# Design review: an antibody Fv against a Micromonosporaceae WGR domain-containing protein

The surface covered by this Fv lay on a WGR domain-containing protein from Micromonosporaceae, where several strands met a helix and hydrophobic side chains mixed with charged ones. The sequence used may represent a single domain of the protein. Every structure and binding outcome described here was a computed prediction, with no measured affinity behind it.

Target: MGRVEHWFNRSYRAGRRDVYLLRTPTGWQVVGREGGSGGREVTYYFDDEAEARRMVQAMKDAVPAHLGNWALMPQPPGR

Starting Fv: VH: EVQLVESGGGLVQPGGSLRLSCAASGFTLRYYSMSWVRQAPGKGLEWVSLIFPGGSRTYYADSVKGRFTISRDNSKNTLYLQMNSLRAEDTAVYYCARNKLIFLGWILAVWGQGTLVTVSS VL: DIQMTQSPSSLSASVGDRVTITCQASQDISYYLNWYQQKPGKAPKLLIYDADNLETGVPSRFSGSGSGTDFTFTISSLQPEDIATYYCQQDDNGIFTFGQGTKVEIK

The predicted pose of the binder on its target:
Amino acid sequence: MGRVEHWFNRSYRAGRRDVYLLRTPTGWQVVGREGGSGGREVTYYFDDEAEARRMVQAMKDAVPAHLGNWALMPQPPGR
Amino acid sequence: EVQLVESGGGLVQPGGSLRLSCAASGFTLRYYSMSWVRQAPGKGLEWVSLIFPGGSRTYYADSVKGRFTISRDNSKNTLYLQMNSLRAEDTAVYYCARNKLIFLGWILAVWGQGTLVTVSS
Amino acid sequence: DIQMTQSPSSLSASVGDRVTITCQASQDISYYLNWYQQKPGKAPKLLIYDADNLETGVPSRFSGSGSGTDFTFTISSLQPEDIATYYCQQDDNGIFTFGQGTKVEIK
């Protein structure tokens, strides 16, 4: 399982949102987290990369506008 | 316009089966968590089942687990609830509902008008 | 499992009155609580999500507040079209519970 993308909305504490796109041996996962480390998260599962990427965009678009200042975080080396 | 329309309700004897359908329009069903919620006559709302986007994860209330199966057909933009081994206490109006597409939480943002299931001898 | 208790079970108020409904969770649910309106003979409608966020198109006379175990829903100035039963709802990792409902009448 490898993290392909990490989006961060540049907000902190309760306003923090993170979206992760992961490649797994059997497909793709999209993880949304609210409130940073230890915050509530949801994982969605997809067979297809394009579907997973559409979910990433849908999750980013779902936040209130003032929380939608998204940045793509740097990838780990070798990914 | 975003819309959900349930169908397939009716009168059925105890032990019988029904399949409910929920036709979605104005949005692509595959990207949303979908729920069934029921309401017995004169009573409150009771969550029944949830299916995640992609269709690989399903959840059920204890009262229906093993008897009901939620599924979807994304090519028809339709959600289903297969109800087996029906009991009198399953008598209710059944609503399908779409979750708000948000990070977390099961927030039922769009509701259908409901379909009545009556389980009686 | 989490139990949700609403108060009152019913109430009667005049047009223009401030109406307050409370919802208490059996354990801490942070701010993960939603409010729905159900008019007679109709499907429920989402009004408030995550304790205090007003759903799009919902009039500003509706509001919510609270966190943890104690939540409040308020209609600042009751209108004739607000006759309905109001439900609170929480989620618990894909399993969610509704309160028993509060019936609001005009008188």
């Amino acid at each position: 399982m490898g993290r392909v993308e990490h989006w961060f909305n540049r907000s902190y504490r309760a306003g923090r949102r993170d979206v992760y796109l992961l490649r797994t041996p059997t497909g793709w996962q999209v993880v949304g987290r609210e409130g940073g480390s230890g915050g509530r998260e949801v994982t969605y599962y997809f067979d297809d990369e394009a579907e997973a990427r559409r979910m990433v965009q849908a999750m980013k678009d779902a936040v209130p506008a003032h929380l939608g200042n998204w940045a793509l975080m740097p990838q780990p080396p070798g990914r | 316009e975003v819309q959900l329309v349930e169908s397939g309700g009716g009168l059925v004897q105890p032990g019988g089966s029904l399949r409910l359908s929920c036709a979605a329009s104005g949005f692509t069903l595959r990207y949303y968590s979908m729920s069934w919620v029921r309401q017995a006559p004169g009573k409150g709302l009771e969550w029944v089942s949830l299916i995640f986007p992609g269709g690989s994860r399903t959840y059920y209330a204890d009262s229906v687990k093993g008897r009901f199966t939620i599924s979807r057909d994304n090519s028809k933009n339709t959600l289903y609830l297969q109800m087996n081994s029906l009991r009198a206490e399953d008598t209710a109006v059944y609503y399908c509902a779409r979750n708000k597409l948000i990070f977390l939480g099961w927030i039922l943002a769009v509701w259908g008008q409901g379909t009545l299931v009556t389980v009686s001898s | 499992d989490i139990q949700m208790t609403q108060s009152p079970s019913s109430l009667s108020a005049s047009v223009g009155d401030r109406v307050t409904i409370t919802c208490q969770a059996s354990q801490d649910i942070s701010y993960y609580l939603n409010w729905y309106q159900q008019k007679p003979g109709k499907a429920p409608k989402l009004l408030i999500y995550d304790a205090d966020n007003l759903e799009t198109g919902v009039p500003s006379r509706f509001s919510g507040s609270g966190s943890g175990t104690d939540f409040t829903f308020t209609i600042s100035s009751l209108q004739p079209e607000d006759i309905a039963t109001y439900y609170c709802q929480q989620d618990d990792n894909g399993i969610f519970t509704f309160g028993q409902g509060t019936k609001v009448e005009i008188k």

Numbering is sequential along each chain and follows no antibody scheme. Binder residues are marked VH or VL, and unmarked residues belong to the target.

## CDR-H2 and the light-chain loops

The first variant combined VH P53->W, VL Y31->K and VL Y32->D. The CDR-H2 proline had rested against Y44 and M55. In CDR-L1, VL Y31 had touched E34, while VL Y32 had hydrogen-bonded to E34 and leaned on R40. The variant underperformed the starting design in silico. It could not be placed reliably on the target, so the added bulk and the two new charges all remained possible causes.

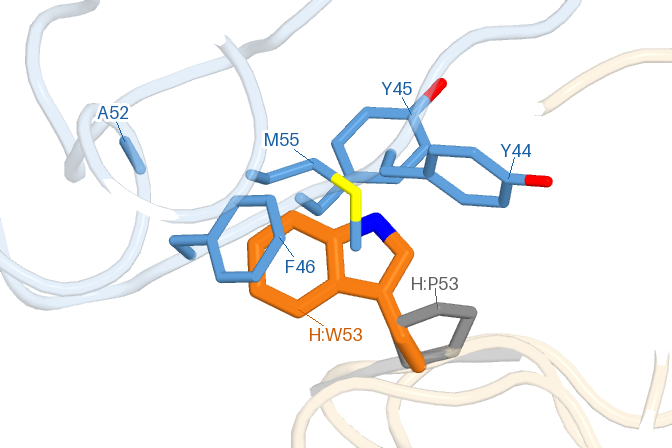
VH P53->W laid onto the earlier pose near Y44, F46 and M55, with the old side chain gray, the new one orange and target residues blue. The close-ups each come from a single predicted structure, whose polar contacts are dashed; the text goes by what most predictions agree on, which may be fewer bonds.

VL D92->N removed a charge from a CDR-L3 residue that had no stable target contact. This substitution also underperformed in silico. The binding mode became uncertain, for reasons the contacts did not reveal.

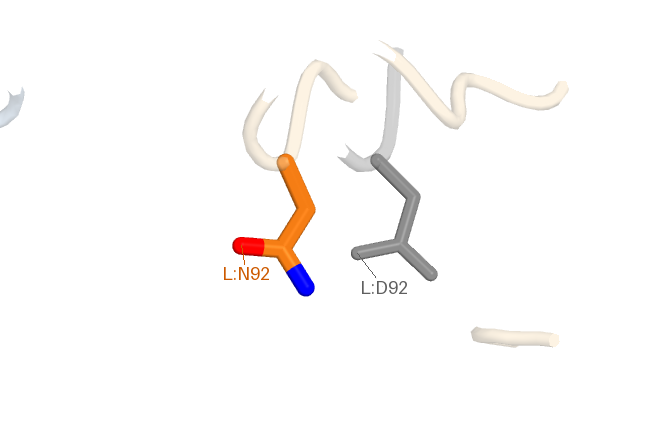
VL D92->N, with no target residue near enough to draw.

## The heavy-chain loops across strands and helix

VH R57->S replaced a CDR-H2 arginine that had lain against Y45 and hydrogen-bonded to it, while VH L101->D replaced a CDR-H3 leucine touching A58. In silico, the pair ran level with the starting design, which remained the current lead. The serine only grazed Y45, and the aspartate found no lasting partner. Hydrogen bonds to R54 and E34 disappeared, but VH Y31 and VH I102 reached A58, and VL D50 formed a salt bridge with R40. These gains may have offset the losses.

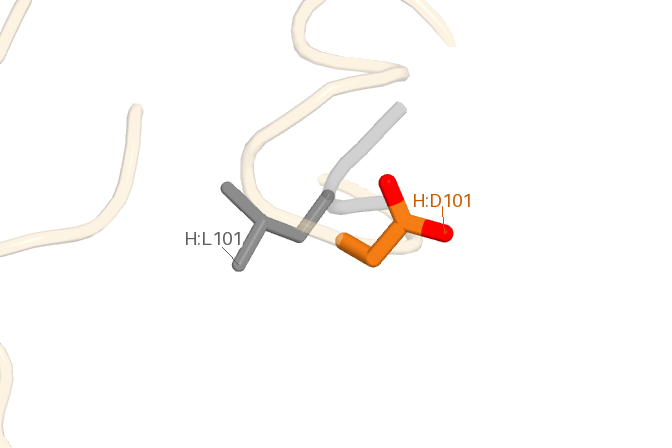
VH L101->D, with the old binder laid onto the new pose and no target residue within drawing range.

VH R57->S was next paired with VH Y31->D, changing both the Y45 partner and a CDR-H1 tyrosine that had contacted and hydrogen-bonded to R54. The combination underperformed in silico and yielded no dependable complex. Since the serine had just been tolerated, suspicion fell on the aspartate, whose complementary charge may not have made up for the lost ring.

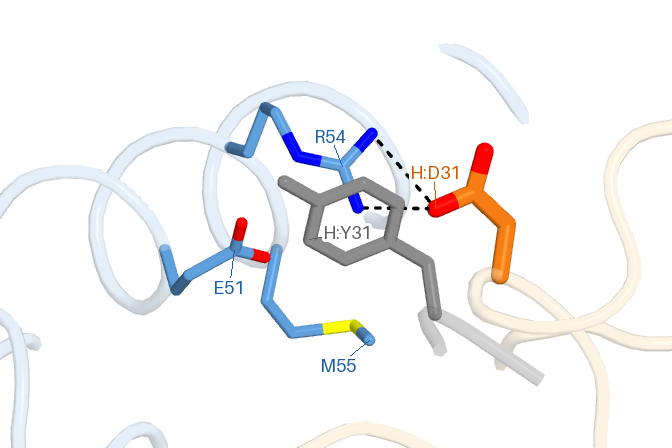
VH Y31->D beside E51, R54 and M55.

VH F103->V shortened a CDR-H3 side chain that had nestled among R17, V19, G32, M59, V63 and W70. On its own, this change underperformed the current lead in silico. No reliable placement emerged, but valine was probably too small to fill the largely hydrophobic pocket that the ring had occupied.

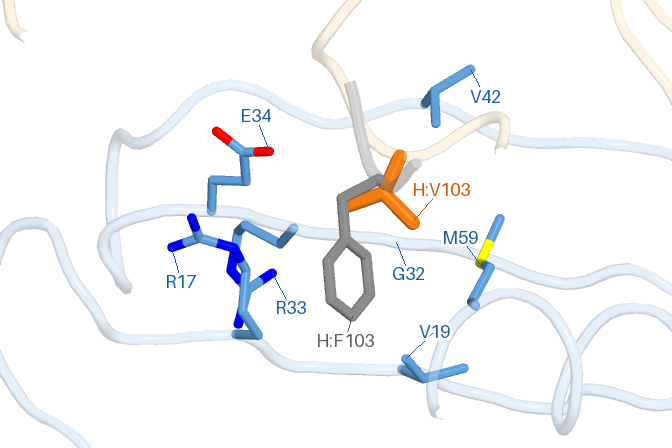
VH F103->V among target residues including R17, V19, G32 and M59.

## The strand surface from E34 to Y45

VH R57->I and VL Y32->E replaced the hydrogen-bond partners of Y45 and E34, respectively. In silico, the variant underperformed. Its position on the target was unresolved. A carboxylate near E34 may have been repelled, which would also fit the earlier aspartate at VL position 32, although neither acid was tested alone.

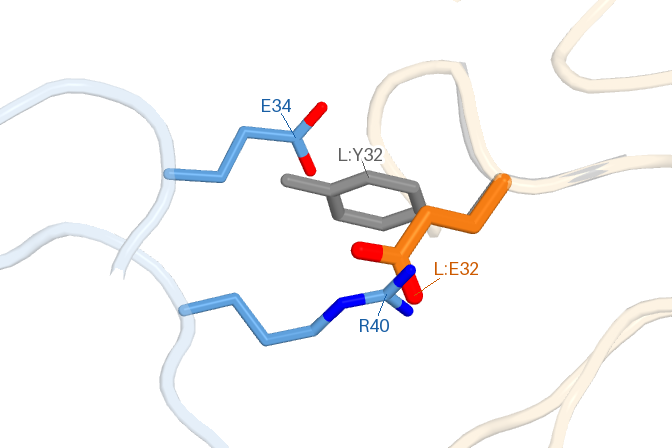
VL Y32->E laid onto the earlier pose beside E34 and R40.

VH F52->I exchanged the CDR-H2 ring lying on V42 and Y44, and VL Y32->L exchanged the ring beside E34 and R40. Together they underperformed in silico. Without a trustworthy model of the complex, the contacts could not show which substitution was responsible.

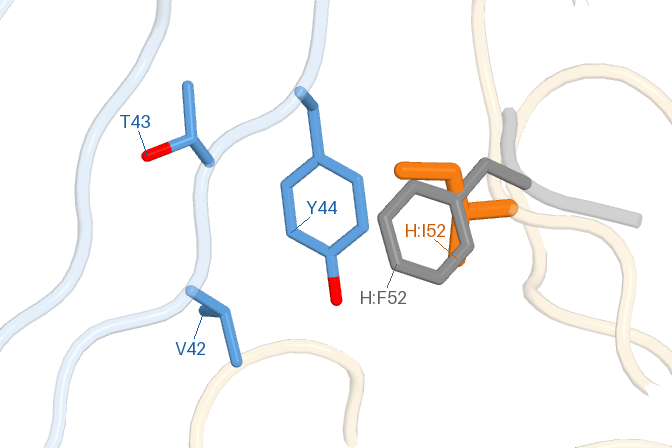
VH F52->I next to V42, T43 and Y44.

Another variant brought together VH S33->T, VH F52->M and VL Y31->I. The CDR-H1 serine had brushed Y44, the phenylalanine had covered V42 and Y44, and the tyrosine had touched E34. The computed result was about even, and the current lead stayed. Threonine still brushed Y44 and methionine kept contact with it, while isoleucine left E34 and VL Y32 lost its hydrogen bond there. Flexible methionine may have suited VH position 52 better than branched isoleucine, though the accompanying changes differed.

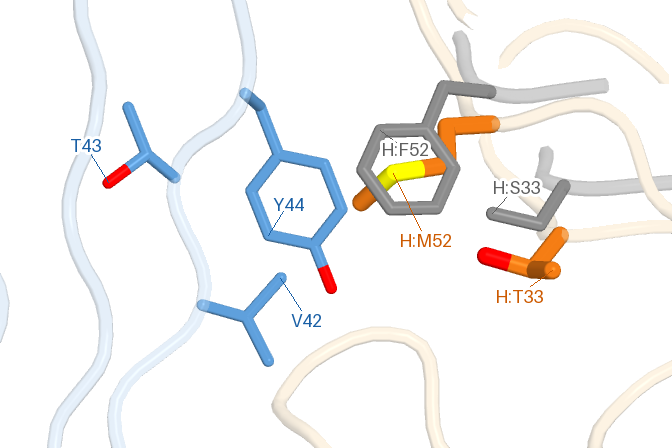
VH F52->M and VH S33->T with V42, T43 and Y44.

VH N99->L changed a CDR-H3 residue with no persistent target contact, and VL Y32->L again replaced the tyrosine beside E34 and R40. This pair outperformed the starting design by a wide margin in silico and became the current lead.

The Fv shifted on the target. VL L32 kept the R40 contact without the E34 hydrogen bond, VH L101 reached M59, and VL N93 met Y44. VH R30 moved away from the like-charged R54, while VH Y31 lost its hydrogen bond to R54 and VH F52 left V42. Added hydrophobic contact and reduced repulsion may explain the gain. VH L99 still had no stable target contact, so any contribution was probably indirect, perhaps through loop shape. Neither substitution was tested alone.

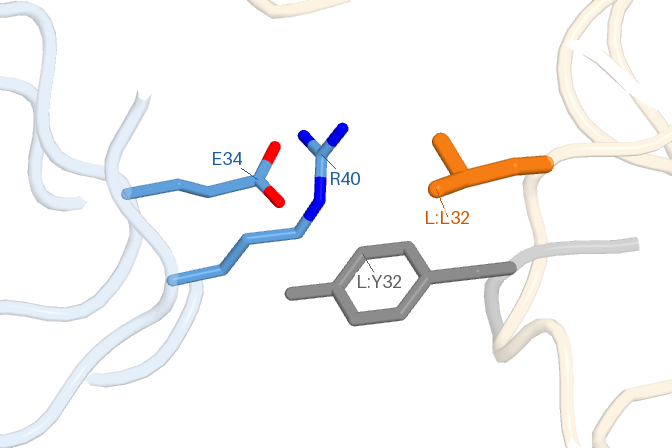
VL Y32->L beside E34 and R40.

## CDR-H2 and the helix face

VH P53->M, VH R57->S and VH W106->F came together. In the current lead, the proline had no settled contact, the arginine lay on Y45, and the CDR-H3 tryptophan both touched and hydrogen-bonded to Y44. The variant outperformed that lead in silico, and all three substitutions were carried forward.

The Fv moved again. VH M53 met A58, and VH F106 stayed against Y44. VH S57 touched F46 and hydrogen-bonded to E51 and the D47 backbone. The backbones of VH S56 and VH S57 also bonded to E51, and VH F52 gained F46 and M55. A small serine may have let CDR-H2 approach more closely, but it had brought no gain in earlier combinations, so any benefit seemed to depend on context.

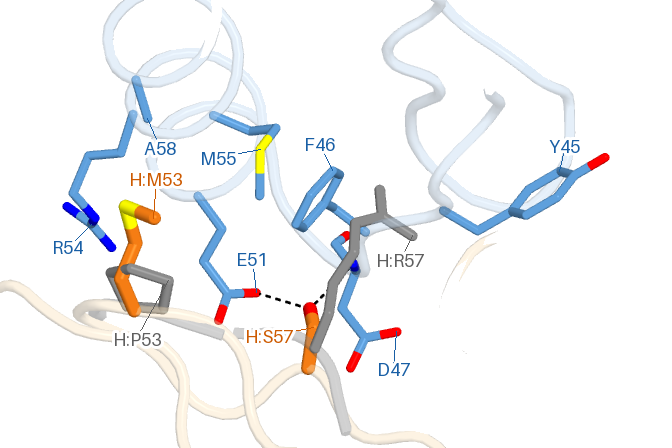
VH R57->S and VH P53->M near F46, D47, E51 and A58, with the old binder laid onto the new pose.

VH G55->D altered a CDR-H2 glycine that had skimmed E51 and R54, and VL S30->R altered a CDR-L1 serine resting on R40. The pair underperformed badly in silico. The aspartate lay against Y45 with a backbone-to-backbone hydrogen bond, and the arginine stayed on R40. VH F52 lost F46 and M55, while VH M53 traded A58 for M55. A new salt bridge from VH R30 to E51 evidently did not compensate. Placing an acid near E51 and a base near R40 may have been costly, as may losing glycine's flexibility.

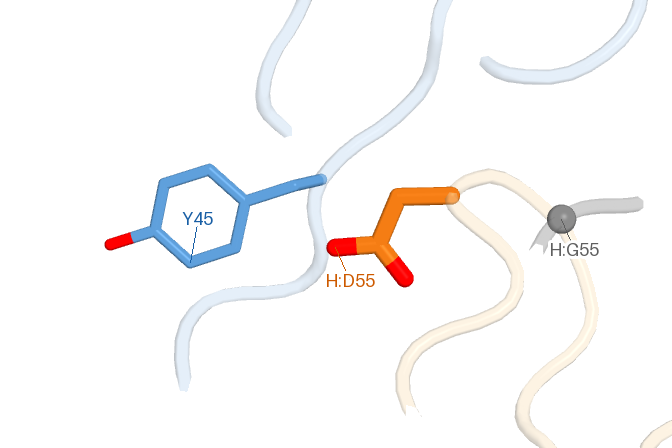
VH G55->D beside Y45, with the old binder laid onto the new pose.

VH T58->A trimmed a CDR-H2 residue that had no lasting contact with the target. It outperformed the current lead in silico and was kept. Alanine made no stable contact either, but VH M53 now reached R54. The loop may have settled differently, though the contacts offered little further explanation.

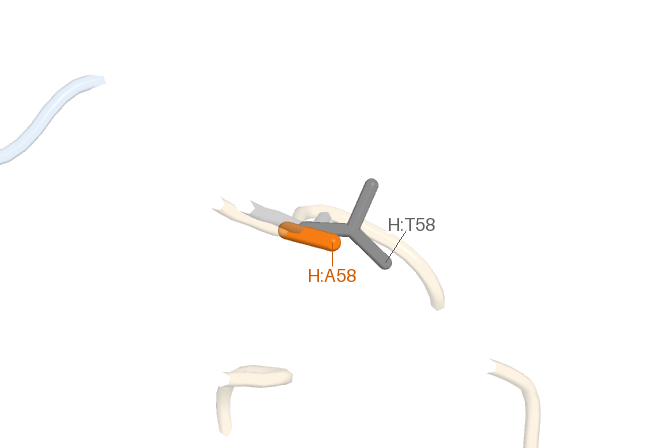
VH T58->A, with no target residue close enough to show.

## Around Y44 and the adjoining helix

VH G105->S, VL S30->G and VL D92->N changed residues that had, respectively, grazed Y44, grazed R40 and lacked a stable partner. The variant roughly matched the current lead in silico and was not adopted. Its contacts were essentially unchanged. The earlier penalty for VL D92->N was not apparent in this setting.

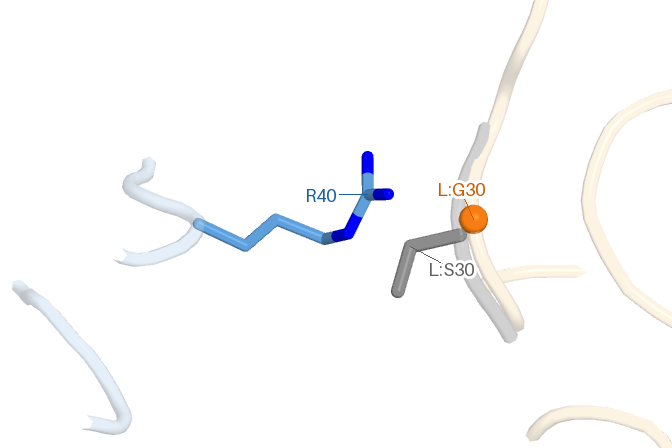
VL S30->G beside R40.

VH M53->D, VH S57->V and VH L101->Y replaced the methionine on R54 and A58, the serine bonded to D47 and E51, and the leucine against A58, M59 and A62. In silico, this variant underperformed by a large margin. The aspartate formed a salt bridge with R54 but left A58. Valine kept F46 but lost the serine's hydrogen bonds, although VH S56 gained one to E51. Tyrosine spread over Y44, M55, M59 and A62, while VH F103 gained A62 and lost W70. The missing hydrogen bonds and disturbed pocket plausibly outweighed the new contacts.

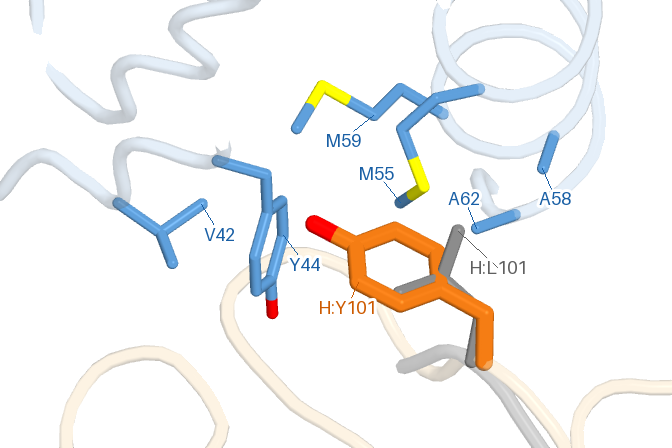
VH L101->Y among V42, Y44, M55, A58, M59 and A62.

VL D91->K reversed the charge of a CDR-L3 residue that had paired with R40 in the starting design but now only brushed Y44. It underperformed the current lead in silico. Lysine found no stable partner, VH M53 lost R54, and VH F106 gained M55. Extra positive charge on the chain facing R40 may have been unfavorable, though no direct repulsion was seen.

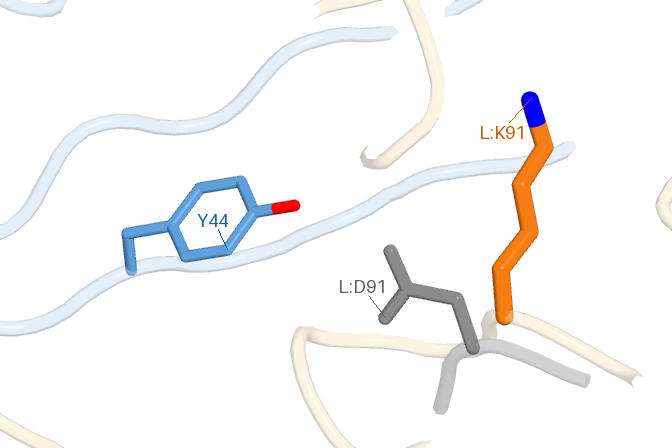
VL D91->K near Y44.

## The whole interface

The best design overall was the VH T58->A variant, which also carried VH P53->M, VH R57->S, VH N99->L, VH W106->F and VL Y32->L. It far outperformed the starting Fv in silico, and its interface was predicted with confidence.

Final Fv: VH: EVQLVESGGGLVQPGGSLRLSCAASGFTLRYYSMSWVRQAPGKGLEWVSLIFMGGSSAYYADSVKGRFTISRDNSKNTLYLQMNSLRAEDTAVYYCARLKLIFLGFILAVWGQGTLVTVSS VL: DIQMTQSPSSLSASVGDRVTITCQASQDISYLLNWYQQKPGKAPKLLIYDADNLETGVPSRFSGSGSGTDFTFTISSLQPEDIATYYCQQDDNGIFTFGQGTKVEIK

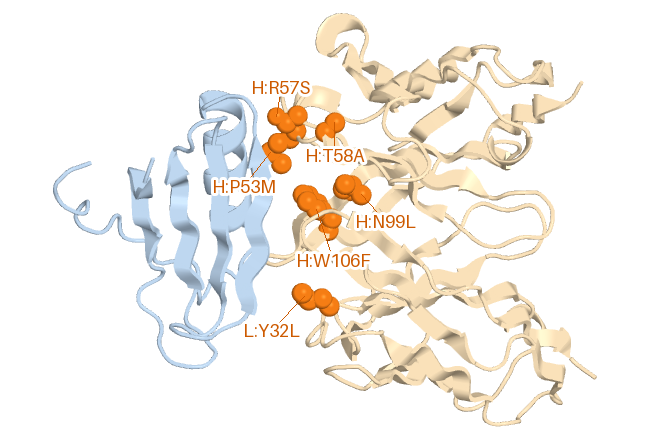
The final complex, with the target pale blue, the binder pale orange and side chains that differ from the start as orange spheres.

The predictions favored a hydrophobic CDR-H3. VH F103 supplied an aromatic ring for the pocket lined by V19, M59, V63 and W70. VH L101 lay along the helix, VH L104 covered E34, R40 and V42, and VH F106 met Y44. In CDR-H2, the favored pattern was nonpolar side chains at VH positions 52 and 53, glycine at 55, and a small hydrogen-bonding residue at 57 facing D47 and E51. Away from direct contact, alanine was preferred at VH position 58, and leucine at VH position 99 accompanied the largest gain.

The light chain supplied a mostly polar rim, with VL D28 pairing with R40, VL Y31 bonding to E34 and VL N93 bonding to the T43 backbone. Leucine served at VL position 32.

Single substitutions argued against shrinking VH F103 or putting lysine at VL position 91. More tentatively, because the changes came in combinations, the predictions disfavored acids at VL position 32 and VH positions 31, 53 and 55, arginine at VL position 30, and branched nonpolar residues at VH position 57.